Translation initiation factor IF-3, here from Pseudomonadota, helps bacterial ribosomes begin protein synthesis at the right place. The site considered here poses a mixed chemical problem. One target helix offers tyrosines beside positively charged lysines and a histidine. Next to it lie acidic aspartates, and around the edge are proline-bearing loops and a short stretch with a phenylalanine and an arginine. A binder must therefore cover aromatic surface, satisfy acidic groups and cope with positive charge, all at once.

The binder is a three-helix miniprotein of 63 residues. Every structure and every binding outcome below is computed; none has been measured.

Target sequence: MEEFAIAIRRGRGRPQQPEAPKDRINKAITGTPEVRLIDAEGEQAGVVSIQDALAQAADAGLDLVEITAKANPPVCKIMDYGKYLYQQQKKQHEAKKKQKQVQLKEVKFRPGTEEGDYQVKLRNLVKFLEKGDRVKVTIWFRGREITHKELGLKVLERVRDDIQEFGTVEQMPKMEGRQMQMMVAPIKKK

Starting binder sequence: SEEARLTRAILRMLAESDFEEDVRRFIEDQLYYVATLGMSRHGRITRLRMVKEFAEEEIAAAQ

Modelled complex:
Amino acid sequence: MEEFAIAIRRGRGRPQQPEAPKDRINKAITGTPEVRLIDAEGEQAGVVSIQDALAQAADAGLDLVEITAKANPPVCKIMDYGKYLYQQQKKQHEAKKKQKQVQLKEVKFRPGTEEGDYQVKLRNLVKFLEKGDRVKVTIWFRGREITHKELGLKVLERVRDDIQEFGTVEQMPKMEGRQMQMMVAPIKKK
Amino acid sequence: SEEARLTRAILRMLAESDFEEDVRRFIEDQLYYVATLGMSRHGRITRLRMVKEFAEEEIAAAQ
Repeated sequence: MEEFAIAIRRGRGRPQQPEAPKDRINKAITGTPEVRLIDAEGEQAGVVSIQDALAQAADAGLDLVEITAKANPPVCKIMDYGKYLYQQQKKQHEAKKKQKQVQLKEVKFRPGTEEGDYQVKLRNLVKFLEKGDRVKVTIWFRGREITHKELGLKVLERVRDDIQEFGTVEQMPKMEGRQMQMMVAPIKKK
Repeated sequence: SEEARLTRAILRMLAESDFEEDVRRFIEDQLYYVATLGMSRHGRITRLRMVKEFAEEEIAAAQ
């Protein structure tokens, strides 16, 4: 085992272990004296001992991979597992990337937000932007507050000014029913 | 060894490049699997070469 592989597990401040693959390979195939073997070319070699199956895989410079554990005896195949697993995981990665949606957070203010509450919500907004999230900044008007839309606009303009170092306005303030909305995107670093 | 050389190249790219988080996680997961899954030497080298190519392509695409 190369020392660099050990270092990557320890070099991150927070160890993150990926989801274990479901497959059993090589020495991890236990609990059976015999297996039904499929060779590297896809031909059935019949039922052989687990020792003979492992030896055949090692002679080919490949891996013995358990395909069907529920069969009796279990079915195993000789293959290049490094290539097989990488291709499967790359497909999953690309599928997740296509399904990935931009994280959208929401921060709500009142038209008459007090300074203490403003600062708390501003800090949360900045934290979302620093994480790379887009944020919908919303003013909710209740009752007679809707007659003072200018107060809501002032709050959103203050937020815009206060976040200049962390984000940019994608969508200027606009009314949607009883709320005024502004969209903010994080500043992208190179 | 070839395995060590490939691993060092990938680690260098992880240290010097600004990968998106999910791309960075994918590359790191591949290195973890190479270290832990008990695959053959050929399988480890094949996987490392494919990961190195993937990382290089991601760097080029980001420019």

In the starting model, binder helix 2 lays F26 across target Y86, Q89, K90 and H93, while Y33 reaches target P18 and P21. The loop after helix 2 places S40 at target D63. Helix 3 brings R47 and M50 to target Y86. Each design below is compared with the best design so far, which at first is this starting binder.

**Design 1: F26K + Q30N**

F26K + Q30N, within the binding region of the binder, is predicted to disfavor binding strongly. Both positions are on helix 2. F26 packs on target Y86, Q89, K90 and H93, and Q30 hydrogen-bonds to target Q89. The new model is too uncertain to show what replaces these contacts. A likely reason is that lysine gives up an aromatic ring and brings positive charge close to target K90. The two mutations are not separated, and the starting binder remains the best design so far.

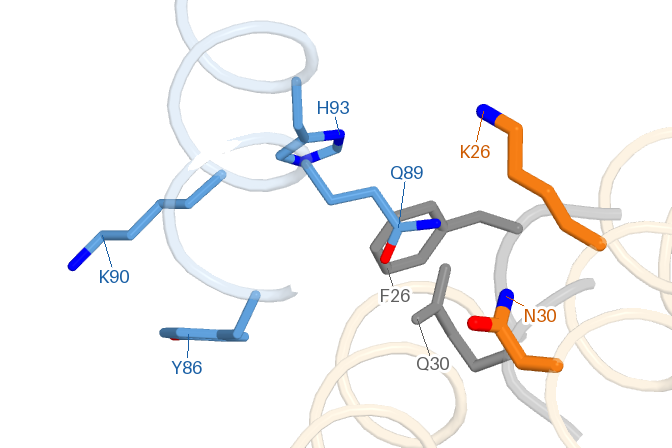
F26K and Q30N on the binder near target Y86, Q89, K90 and H93, with the old side chains in gray, the new ones in orange and the target in blue. These views use one predicted model apiece and draw its polar contacts as dashes; some don't hold up in repeat predictions, and the text doesn't count them.

**Design 2: F26Y + Y32F**

With F26Y + Y32F in place, binding is predicted to fall sharply. The pair moves a hydroxyl group, adding one at position 26 and removing one at position 32, also on helix 2. Beforehand, F26 covers the target's Y86-to-H93 stretch and Y32 packs on target Q17 and P18. The new pose is not reliable enough to read, so the contacts cannot say which change matters. The starting binder is kept.

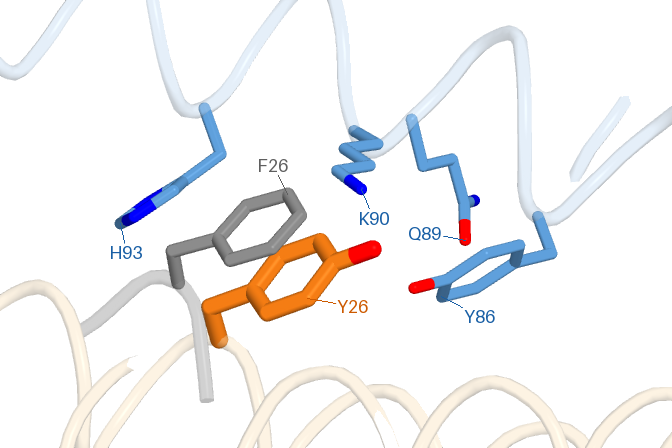
F26Y on the binder, with target Y86, Q89, K90 and H93.

**Design 3: M13R + Q30H**

The M13R + Q30H variant is predicted to bind the target more tightly than the best design so far. On helix 1, position 13 has no lasting target contact before or after. On helix 2, H30 keeps the hydrogen bond to target Q89 and adds packing on target Y86 and Q89. Histidine's aromatic ring plausibly suits the tyrosine, though M13R has not been ruled out as a contributor. Both mutations are carried forward.

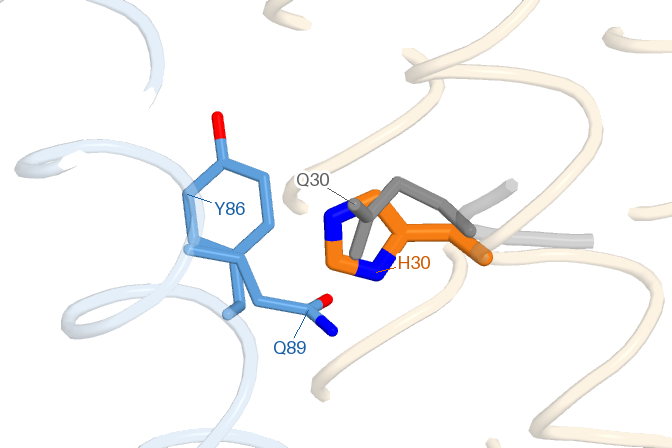
Q30H on the binder, with target Y86 and Q89.

**Design 4: L37M + S40T**

Binding strength for the L37M + S40T variant is predicted to be far lower than for the best design so far. Both residues sit in the loop between helices 2 and 3. L37 packs on target P21. S40 packs on target L62 and hydrogen-bonds to D63 through both its backbone and its side chain. Threonine keeps the hydroxyl but adds bulk, which may crowd this spot. That is only a guess, since the new model is unclear and L37M changes too. Neither mutation is kept.

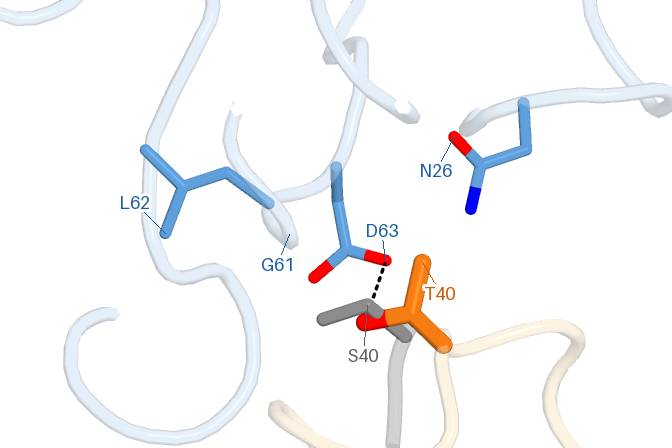
S40T on the binder, with target N26, G61, L62 and D63.

**Design 5: G43S + F54Y**

G43S + F54Y, within the binding region of the binder, is predicted to disfavor binding. Both positions are on helix 3. G43 only grazes the target, whereas S43 hydrogen-bonds to target D63 and D80 and to the backbone of Y81 and G82. Y54 still packs on target K90 and exchanges its packing on H93 for a hydrogen bond. These gains do not explain the predicted loss, a reminder that more contacts need not mean tighter binding. The best design so far stays the one with M13R + Q30H.

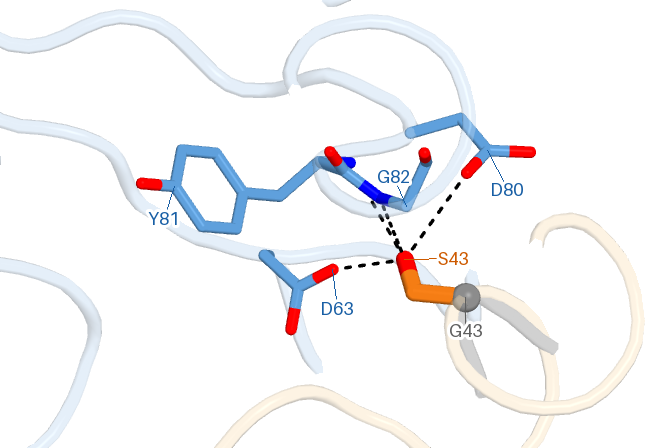
G43S on the binder, with target D63, D80, Y81 and G82.

**Design 6: R41E + H42G**

With R41E + H42G in place, binding is predicted to fall. Position 41, at the start of helix 3, has no lasting target contact with either residue. Its neighbor H42 hydrogen-bonds to target D80, while G42 merely brushes G61, and S40 loses its packing on target L62. Glycine has no side chain with which to replace the histidine's hydrogen bond, a probable part of the loss. The design is set aside.

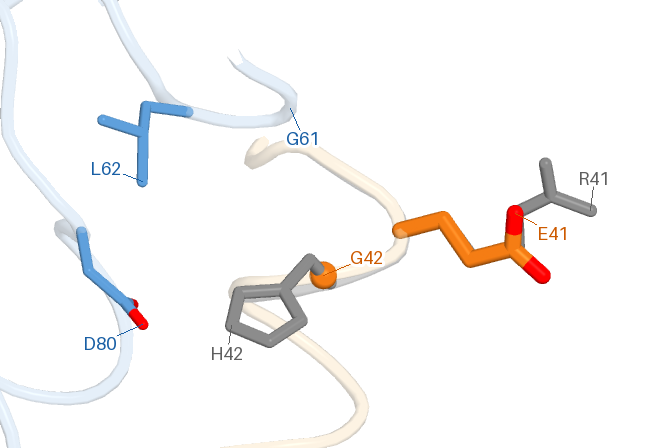
R41E and H42G on the binder, with target G61, L62 and D80.

**Design 7: G43S + R47M + F54Y**

The G43S + R47M + F54Y variant is predicted to bind the target far more tightly than the best design so far. S43 and Y54 make the same contacts as in design 5. What differs is position 47 on helix 3: R47 packs on target G82 and L85 and hydrogen-bonds to Q89, while M47 gives up that bond and packs on G82, L85 and Y86. Since design 5 is this design without R47M, the comparison isolates that mutation: with the other two present, it turns a predicted loss into a large predicted gain. An uncharged side chain probably suits the surface of L85 and Y86 better. All three mutations join M13R and Q30H in the new best design so far.

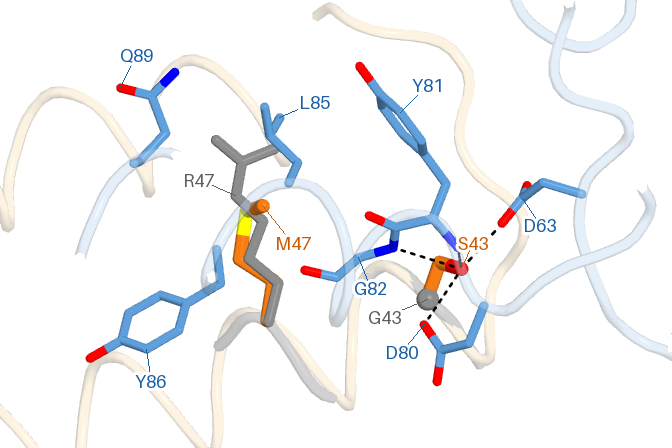
G43S and R47M on the binder, with target D63, D80, Y81, G82, L85, Y86 and Q89.

**Design 8: R24K + M47L**

Binding strength for the R24K + M47L variant is predicted to be level with the best design so far. On helix 2, R24 lies near target R12, a pairing of like charges; K24 has no lasting contact. L47 still packs on target G82 and Y86 but loses L85. Leucine is also uncharged and greasy, which may be why the swap is tolerated. M47 and R24 stay.

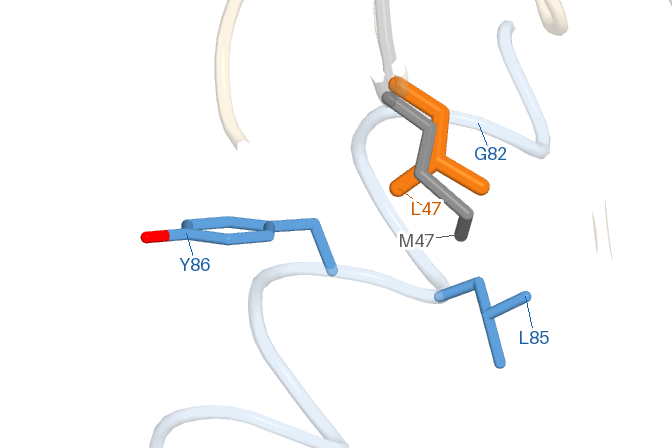
M47L on the binder, with target G82, L85 and Y86.

**Design 9: R25Q + S43R**

R25Q + S43R, within the binding region of the binder, is predicted to disfavor binding strongly. Position 25, on helix 2, just grazes target Q16 before and after. R43 replaces serine's hydrogen bonds to target D63 and D80 with salt bridges to both. Elsewhere, L37 loses target P21 and G38 loses its backbone hydrogen bond to N26. Arginine's charge suits the aspartates, but its size may disturb the neighboring loop. S43 is retained.

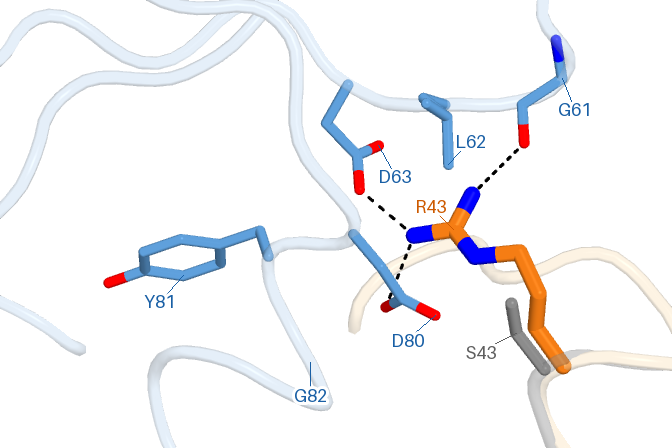
S43R, with the old binder laid onto the new pose, beside target G61, L62, D63, D80, Y81 and G82.

**Design 10: E28L + Y33F**

With E28L + Y33F in place, binding is predicted to stay level. Both positions are on helix 2. E28 packs on target I8, while L28 only skims F4. F33 keeps Y33's packing on target P18, P21, L85 and Q89 but loses the hydrogen bond to the backbone of E19. The retained packing may account for most of this position's value. The best design so far is unchanged.

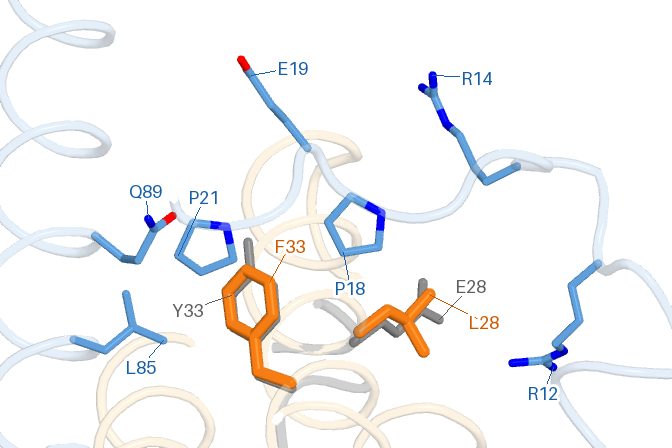
E28L and Y33F on the binder, with target R12, R14, P18, E19, P21, L85 and Q89.

**Design 11: R25L + F26Y + M47A**

The R25L + F26Y + M47A variant is predicted to bind the target far less tightly than the best design so far. L25 gains packing on target R14, and Y26 touches the same four residues as F26. A47 keeps only G82, losing L85 and Y86. Alanine's small side chain leaves less surface to cover the tyrosine, a plausible contributor, but three mutations arrive together. None is kept.

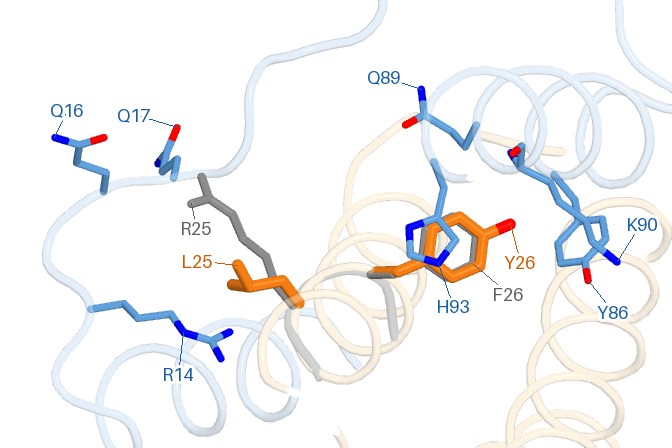
R25L and F26Y on the binder, with target R14, Q16, Q17, Y86, Q89, K90 and H93.

**Design 12: Y32L + S43E**

Binding strength for the Y32L + S43E variant is predicted to be far lower than for the best design so far. L32 gives up target Q17 and packs on A5, I8 and P18. E43 sits close to target D63 and D80, and nearby H42 loses its contacts with D80. Negative charge facing two aspartates is a likely cause, though Y32L may share the blame. Y32 and S43 remain.

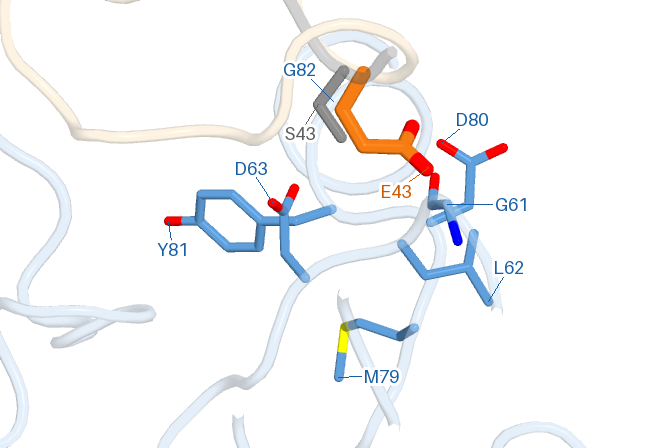
S43E on the binder, with target G61, L62, D63, M79, D80, Y81 and G82.

**Design 13: D22L + E28G + Y32K**

D22L + E28G + Y32K, within the binding region of the binder, is predicted to have a neutral influence on binding. All three positions are on helix 2. L22 extends D22's packing on target H93 to K96 and K97. G28 loses target I8, and K32 loses Q17 and P18. The gain at position 22 may offset the losses, but the mutations are not separated. None is carried forward.

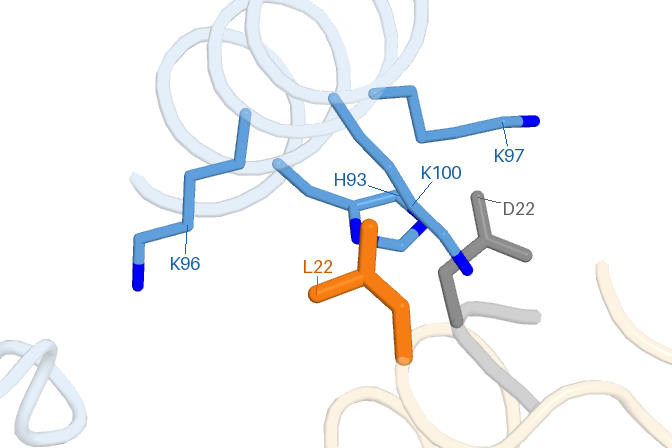
D22L on the binder, with target H93, K96, K97 and K100.

**Design 14: R25M + D29N + V34I**

With R25M + D29N + V34I in place, binding is again predicted to stay level. These helix 2 positions lie at the edge of the interface. M25 and I34 lose only glancing contacts, with target Q16 and M1, and N29 packs on target P18 as D29 does. So little contact changes that a level result is unsurprising. The best design so far stands.

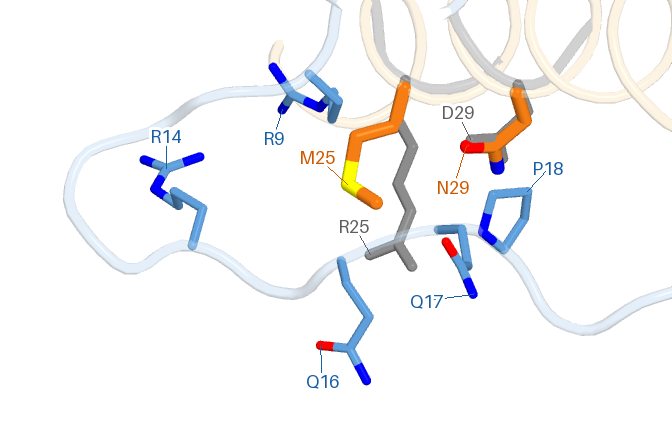
R25M and D29N on the binder, with target R9, R14, Q16, Q17 and P18.

**Design 15: M39S + S43H + E58Y**

The M39S + S43H + E58Y variant is predicted to bind the target far less tightly than the best design so far. Beforehand, loop residue M39 packs on target I25 and Y81, S43 holds its hydrogen bonds around D63 and D80, and E58, on helix 3, forms a salt bridge with K97. The new model is too uncertain to show what survives. Losing E58's negative charge opposite a lysine may contribute, but the mutations cannot be told apart.

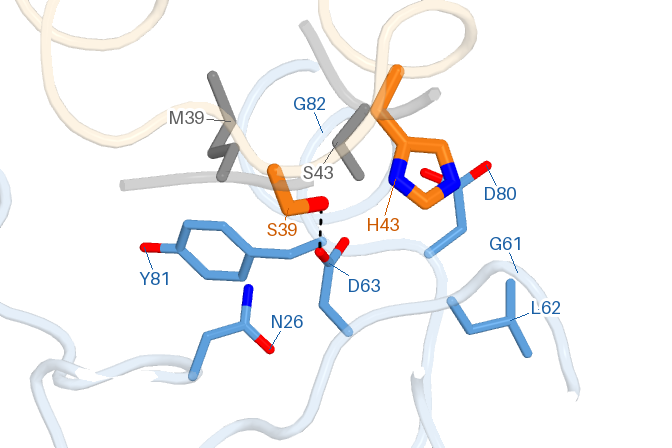
M39S and S43H on the binder, with target N26, G61, L62, D63, D80, Y81 and G82.

The overall best is therefore design 7, which carries M13R, Q30H, G43S, R47M and F54Y and is predicted to bind far more tightly than the starting binder.

Final binder sequence: SEEARLTRAILRRLAESDFEEDVRRFIEDHLYYVATLGMSRHSRITMLRMVKEYAEEEIAAAQ

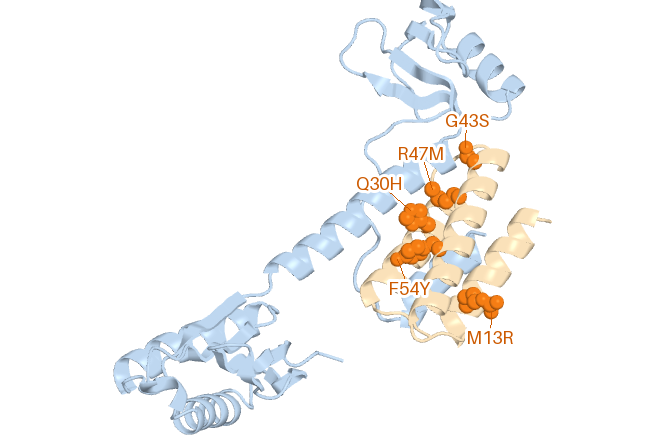
The whole final complex, with the target in pale blue, the binder in pale orange and the side chains that differ from the start as orange spheres.

**What this target wants from a binder**

The predictions favor an uncharged, greasy side chain at binder position 47, against target L85 and Y86. Methionine has the clearest support, leucine looks acceptable, and alanine appears only in a failing combination. At position 26 they favor keeping phenylalanine over target Y86, Q89, K90 and H93: lysine and tyrosine occur only in designs predicted to be much weaker, always with other mutations. Histidine at position 30 fits beside Y86 and Q89, though its gain came together with M13R.

Near target D63 and D80, the favored choice is a small, polar serine at position 43, within the full winning combination. Arginine, glutamate and histidine there all accompany large predicted losses, so opposite charge alone is no guarantee. H42 and the loop residues L37, M39 and S40 are best left alone, since every design that changes them is predicted to be weaker, though none tests them singly.

Helix 2 has more freedom at its edge. Position 33 seems to need an aromatic ring more than a hydroxyl, and positions 25, 28, 29 and 34 accept some changes. Position 32 is less certain, since lysine appears in a level design but phenylalanine and leucine in much weaker ones. Above all, the predictions advise against placing negative charge beside the aspartates, trimming the side chain that covers Y86, or judging a design by its number of contacts.